# Side-chain replacements in a nanobody against a MerR-type protein

The target was an HTH merR-type domain-containing protein from Lactobacillales, possibly represented here by a single domain.

Target sequence: MSERELRRNLAILPIGTVRELTLLTDRQIRYYEKNNLVHPERGKGGQRRFSLYDVDQLLKIKDYLEAGDSIKDIQEIFAKQQRKAQEKHNSQDALRRSLQSEFAKIGRFGVK

Starting nanobody: EVQLVESGGGLVQPGGSLTLSCAASGFTFGPDIMAWYRQAPGKKRELVAGVMVSGTTNYMDSVKGRFTISRDNAKNSVYLQMNSLRAEDTAVYYCAALVSSPGSTEYWGQGTLVTVSS

Predicted starting complex, target first:
Amino acid sequence: MSERELRRNLAILPIGTVRELTLLTDRQIRYYEKNNLVHPERGKGGQRRFSLYDVDQLLKIKDYLEAGDSIKDIQEIFAKQQRKAQEKHNSQDALRRSLQSEFAKIGRFGVK
Amino acid sequence: EVQLVESGGGLVQPGGSLTLSCAASGFTFGPDIMAWYRQAPGKKRELVAGVMVSGTTNYMDSVKGRFTISRDNAKNSVYLQMNSLRAEDTAVYYCAALVSSPGSTEYWGQGTLVTVSS
Repeated sequence: MSERELRRNLAILPIGTVRELTLLTDRQIRYYEKNNLVHPERGKGGQRRFSLYDVDQLLKIKDYLEAGDSIKDIQEIFAKQQRKAQEKHNSQDALRRSLQSEFAKIGRFGVK
Repeated sequence: EVQLVESGGGLVQPGGSLTLSCAASGFTFGPDIMAWYRQAPGKKRELVAGVMVSGTTNYMDSVKGRFTISRDNAKNSVYLQMNSLRAEDTAVYYCAALVSSPGSTEYWGQGTLVTVSS
């Protein structure tokens, strides 16, 4: 697994940063989580933490909705993508993600 | 050392067009997100448009349909095509890059001024 792939999946971004990067409201993000379209991790205080992968998924949701897809359509799109990715993937069980970073502030991108 | 250098700003009439460019150097591999922010006098800096290394884009509502962000991952460059410019688009435009890693930071250019005279 490349360093970029490891970093892409690090759940270090707080919700405030995600709101700035996606221009989504807190309510919209919670709604998408409720509908299983995004799966942030929870930090020690119970706060949501998002990865770059999560941000990318949220932006795709915005694009699909703008194109006229329903939440159900998007659920099927993501499910199909996961099945296709699983079929192409060889085992990556030899690779484990290491948390190489602690949560960090990231300024005007809204990442901290 | 990471550097972001913007170019392409200038004076333009309402309805005109400009293309902003940002060349990024000093990254081991390209940044995860590249974006354009702007700041008008007396206002907070705001996201105009962003693009993920994957190609996924995002735009603020007021520029959607008028501005197009693009990136060239081989050159680590990001561009903002601005069409149908309005007086409210007058601002200093900043190129920004994000790397999500230990000690992760955002990187900023010096800014380029866009003036849309009415």

The mostly helical target site combined a basic patch (Arg4, Arg7), hydrophobic side chains (including Leu21, Leu52 and Leu59) and polar groups (Thr22, Asp56, Lys62). Numbering runs sequentially along each chain and follows no antibody scheme.

All structures and effects were computed, with none measured by experiment. Each step was compared with the parent sequence, meaning the best design up to that point.

## Step 1: M52F/P102T

The binder's Met52, in CDR2, lay against target Leu52, Val55, Asp56 and Leu59, while Pro102 in CDR3 had no steady partner. Together, the replacements were predicted to weaken binding greatly. No reliable pose emerged. A rigid ring may fit poorly where flexible methionine sat, but the Pro102 replacement could also have contributed.

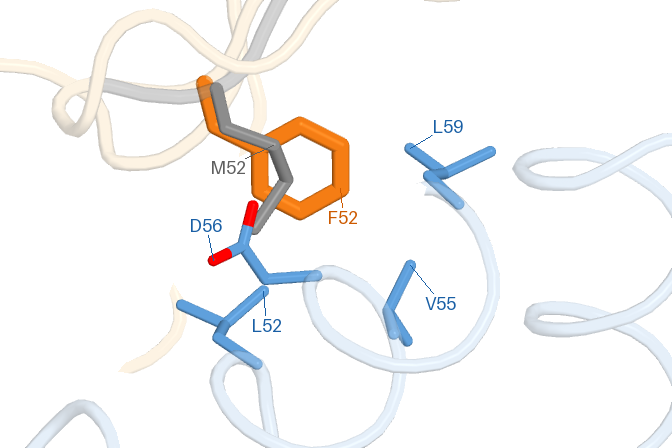
M52F, with the old side chain in gray, the new one in orange, and target Leu52, Val55, Asp56 and Leu59 in blue. Only one of the repeated predictions is pictured each time, with dashes for its possible hydrogen bonds; the discussion ignores those that don't recur across predictions.

## Step 2: N58V

Asn58 in CDR2 hydrogen-bonded to target Lys62 and the backbone of Leu21 and Thr22, and rested against Thr22 and Leu59. Valine scored far below the parent sequence. The binder could not be placed with confidence, probably because valine's side chain cannot replace the amide's hydrogen bonds.

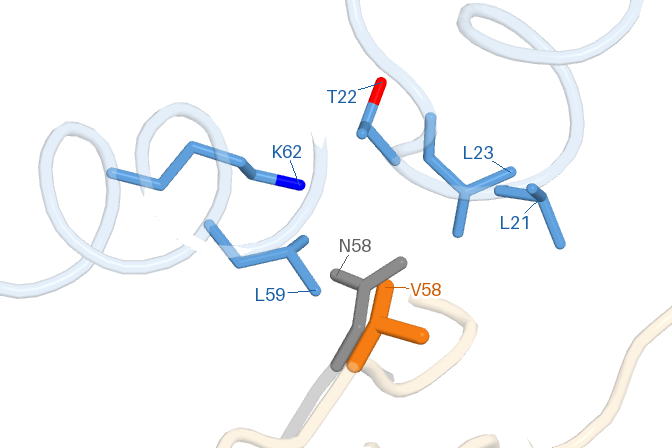
N58V beside target Leu21, Thr22, Leu59 and Lys62.

## Step 3: D32V

In CDR1, Asp32 formed salt bridges with target Arg4 and Arg7 and touched Leu52. Valine was expected to hurt badly. Its pose was uncertain, but removing the negative charge facing the basic patch was the likely cause.

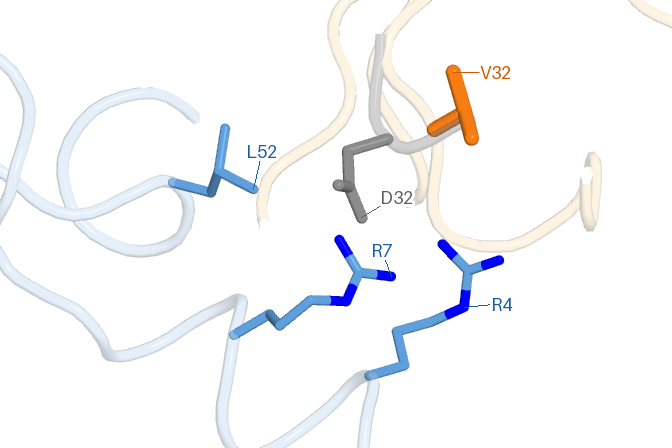
D32V overlaid on the parent pose, with target Arg4, Arg7 and Leu52.

## Step 4: T56W

Thr56 in CDR2 hydrogen-bonded to target Asp56 and leaned on Leu59. Tryptophan was predicted to destabilize the complex severely. No dependable arrangement was found; the large indole presumably crowded the interface while sacrificing the hydroxyl's bond.

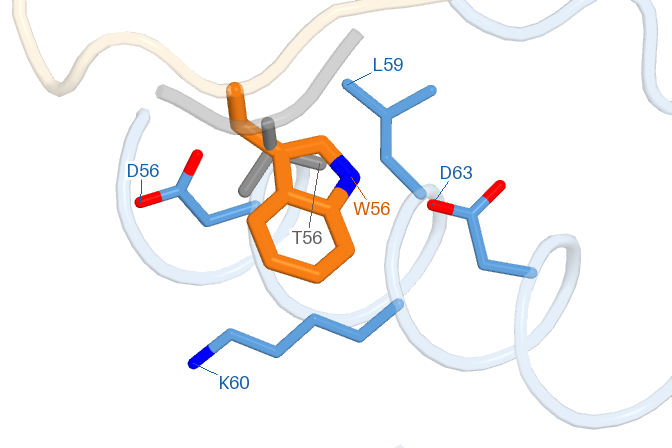
T56W near target Asp56, Leu59, Lys60 and Asp63.

## Step 5: N58I

Isoleucine replaced the binder's Asn58, the partner of target Leu21, Thr22, Leu59 and Lys62. It was predicted to be highly damaging. The new contacts could not be established, but a longer hydrocarbon apparently compensated no better than valine for the missing amide.

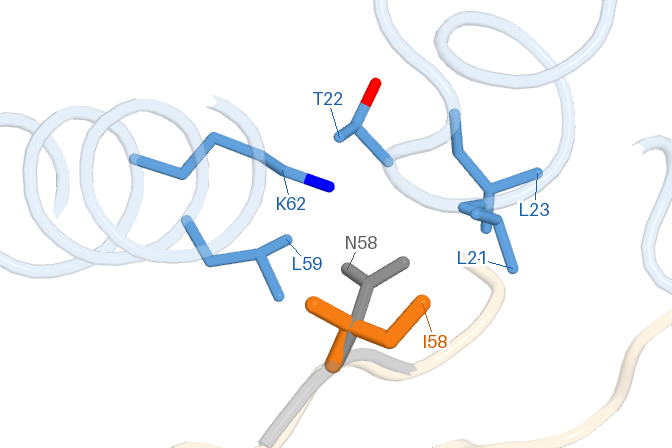
N58I superimposed on the parent pose, with target Leu21, Thr22, Leu59 and Lys62.

## Step 6: T57H/N58T

Thr57 in CDR2 only grazed target Leu59, while neighbouring Asn58 bonded to the target's backbone and Lys62. The pair scored far below the parent sequence, with no trustworthy pose. Threonine, though polar, may be too short to span asparagine's partners, although its effect could not be separated from that of His57.

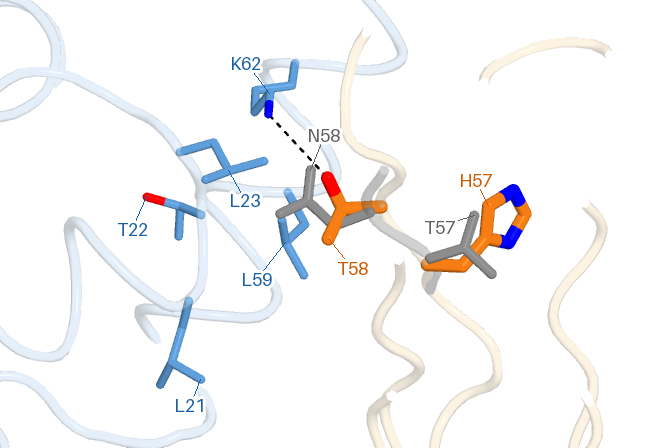
T57H/N58T with target Leu21, Thr22, Leu59 and Lys62.

## Step 7: S54K

The binder's Ser54, in CDR2, hydrogen-bonded to target Asp56. Lysine was predicted to weaken binding sharply. The pose was unresolved. Although lysine complements aspartate in charge, its length may have overshot Asp56 and brought it near target Arg8.

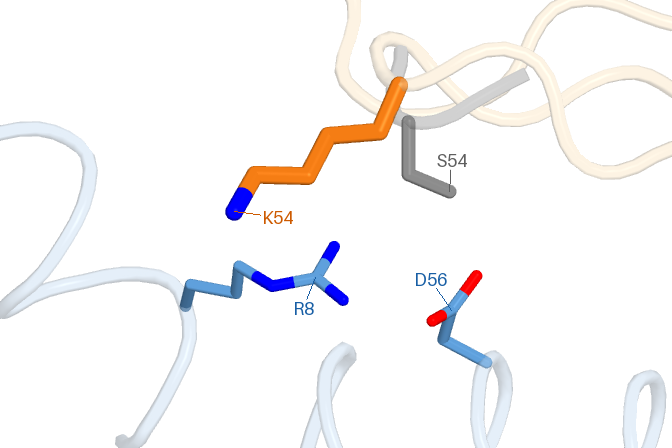
S54K beside target Arg8 and Asp56.

## Step 8: G30N

Gly30 in CDR1 used its backbone to hydrogen-bond to target Arg4. Asparagine was expected to hurt, though less than the preceding replacements. No convincing pose was obtained. Glycine permits unusual backbone angles, which this loop may have needed to meet Arg4.

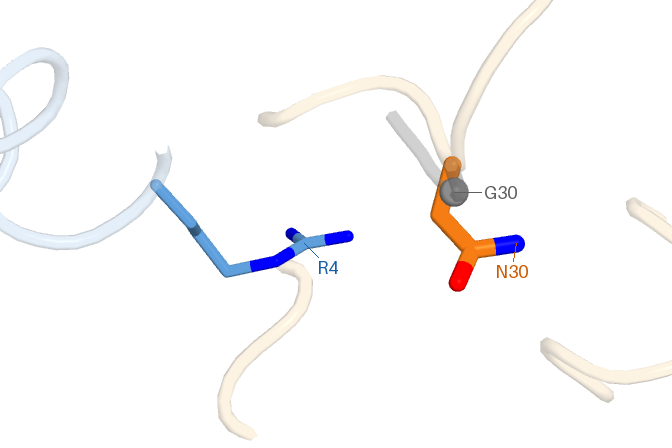
G30N next to target Arg4.

## Step 9: S54T

Threonine replaced the binder's Ser54, the hydrogen-bond partner of target Asp56. The variant was predicted to strengthen binding and became the parent sequence.

Thr54 kept the bond, suggesting that a short hydroxyl-bearing side chain suited this spot, perhaps steadied by the added methyl. Elsewhere, binder Ser100 gained packing against target Arg7 and a bond to its backbone, while binder Met52 and Asn58 lost packing against target Val55 and Thr22, respectively.

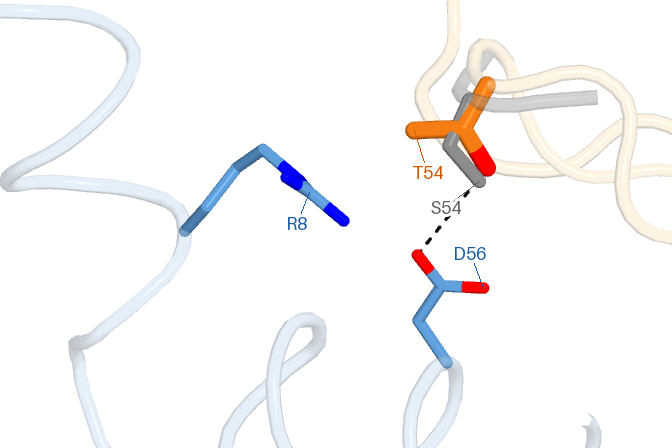
S54T beside target Arg8 and Asp56.

## Step 10: V53Y/S101G

Val53 in CDR2 had no consistent target contact, and Ser101 in CDR3 by now just brushed target Ile12. The combination was predicted to be advantageous, and both replacements were carried forward.

Tyr53 settled against target Arg4, plausibly because aromatic rings pair well with arginine, while Gly101 still skimmed Ile12. The packing against target Val55 and Thr22 returned, and binder Ser100 lost its newly gained Arg7 contacts. Neither replacement was tested alone, so the credit could not be assigned.

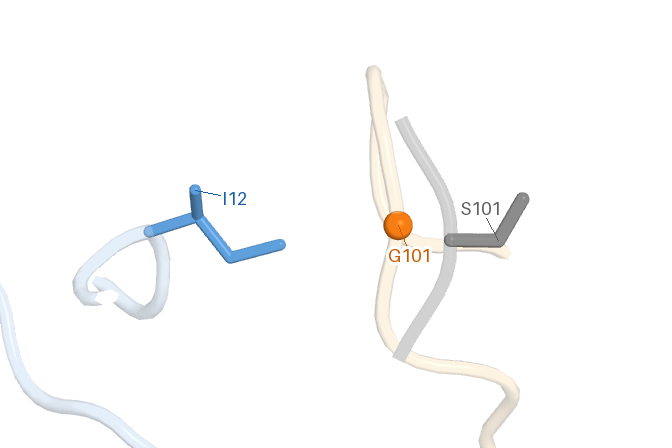
S101G near target Ile12.

## Step 11: M52H

The binder's Met52 nestled among target Leu52, Val55, Asp56 and Leu59. With histidine there, the design scored far below the parent sequence. Its placement was unreliable. Like phenylalanine, histidine has a rigid ring that may not follow this largely hydrophobic surface, and it is polar as well.

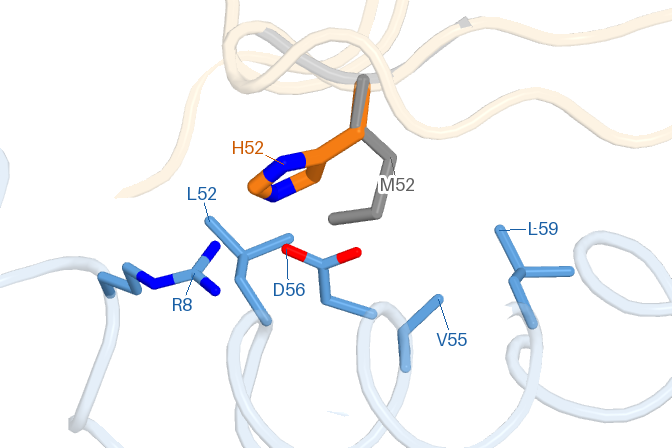
M52H laid onto the parent pose, with target Leu52, Val55, Asp56 and Leu59.

## Step 12: S100A

Ser100 in CDR3 touched target Leu52 and hydrogen-bonded to Arg7 through its own backbone. Alanine was predicted to be tolerated without benefit, so serine stayed. Both contacts survived, presumably because neither required the hydroxyl.

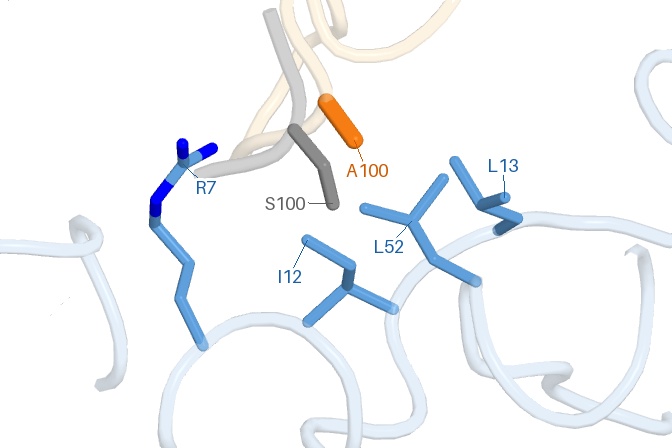
S100A among target Arg7, Ile12, Leu13 and Leu52.

## Step 13: T56W

In the updated parent sequence, Thr56 still engaged target Asp56 and Leu59. Tryptophan was again predicted to be severely damaging. No credible pose appeared, suggesting that the nearby replacements had made no room for it.

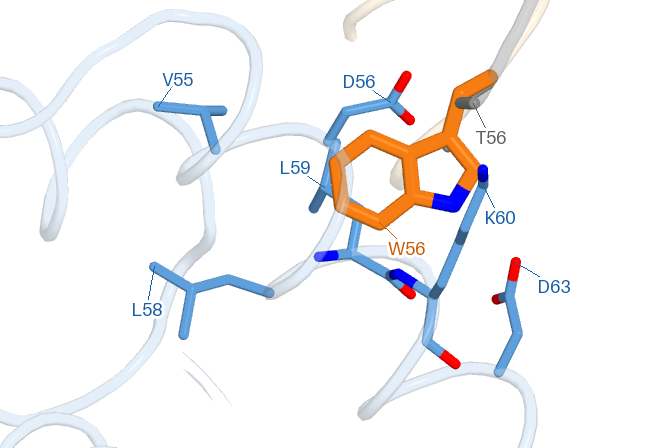
T56W overlaid on the parent pose, with target Val55, Asp56, Leu59 and Asp63.

## Step 14: G101E

Gly101 in CDR3 made only glancing contact with target Ile12. Glutamate scored level with the parent sequence and was not kept. It lightly touched target Arg7 and Ile12, while binder Asp32 lost its salt bridge to Arg7. Any new attraction may have been cancelled by that loss.

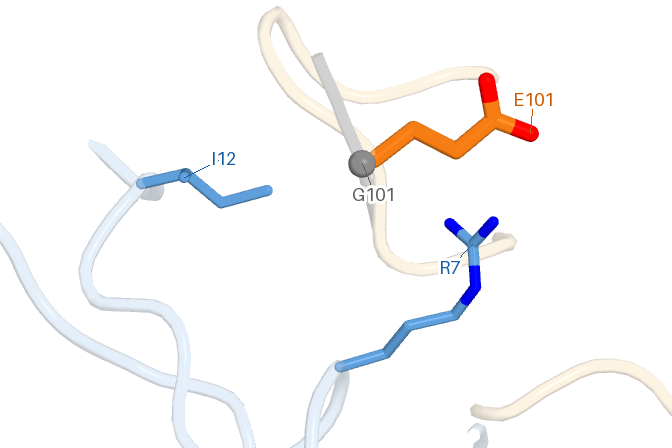
G101E near target Arg7 and Ile12.

## Step 15: L98F

Leu98 in CDR3 scarcely reached target Leu21. Phenylalanine was predicted to destabilize the complex greatly.

Phe98 did press against Leu21, and binder Ser100 regained its packing against target Arg7 and the bond to that residue's backbone. However, binder Met52 lost target Leu52 and Val55, and binder Thr54 lost its bond to target Asp56. The larger ring may have levered CDR2 away, so that a local gain cost more elsewhere.

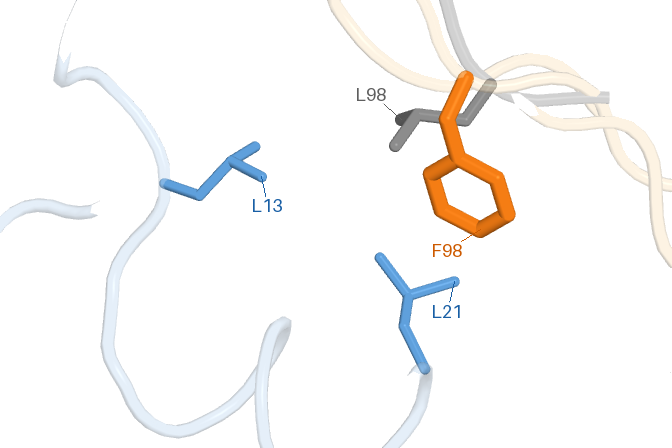
L98F beside target Leu13 and Leu21.

## Step 16: S104I

Ser104 in CDR3 sat at the fringe of target Ile12 and Leu13. Isoleucine was expected to help and was retained.

Ile104 rested against Leu13, probably burying more hydrophobic surface on this target loop. Binder Tyr37 and Ser100 lost packing against target Glu20 and Leu52, respectively. Binder Glu106 also no longer sat close to Glu20, which may have eased repulsion between like charges.

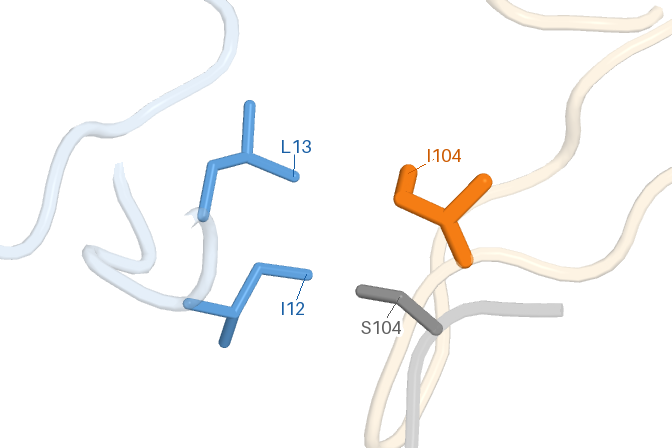
S104I with target Ile12 and Leu13.

## The resulting design: V53Y/S54T/S101G/S104I

The best design overall scored far above the starting nanobody, and its interface was predicted with confidence.

Final sequence: EVQLVESGGGLVQPGGSLTLSCAASGFTFGPDIMAWYRQAPGKKRELVAGVMYTGTTNYMDSVKGRFTISRDNAKNSVYLQMNSLRAEDTAVYYCAALVSGPGITEYWGQGTLVTVSS

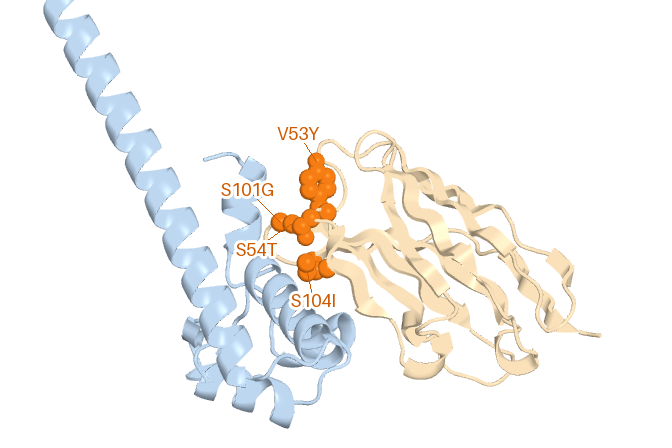
The whole final complex, with the target in pale blue, the binder in pale orange and the V53Y/S54T/S101G/S104I side chains as orange spheres.

## What this target wants from a binder

The predictions favored an interface carried by CDR1 and CDR2. Binder Asp32 supplied an acid for target Arg4 and Arg7, and Gly30 offered its backbone to Arg4. Binder Met52 gave a flexible hydrophobic chain for the target's Leu52, Val55 and Leu59. Small hydroxyl-bearing residues at binder positions 54 and 56 suited target Asp56, with threonine preferred among those tried, and the amide of binder Asn58 linked the target's backbone and Lys62.

Around that core, the predictions favored a hydrophobic Ile104 facing target Leu13, and Tyr53 against target Arg4 in combination with Gly101. Binder positions 100 and 101 tolerated some variation.

They argued against removing the binder's charge at 32, its amide at 58 or its glycine at 30, against lysine at 54, and against rings at 52, 56 or 98. Added bulk was favored only where the old residue had made little contact and the core interactions survived.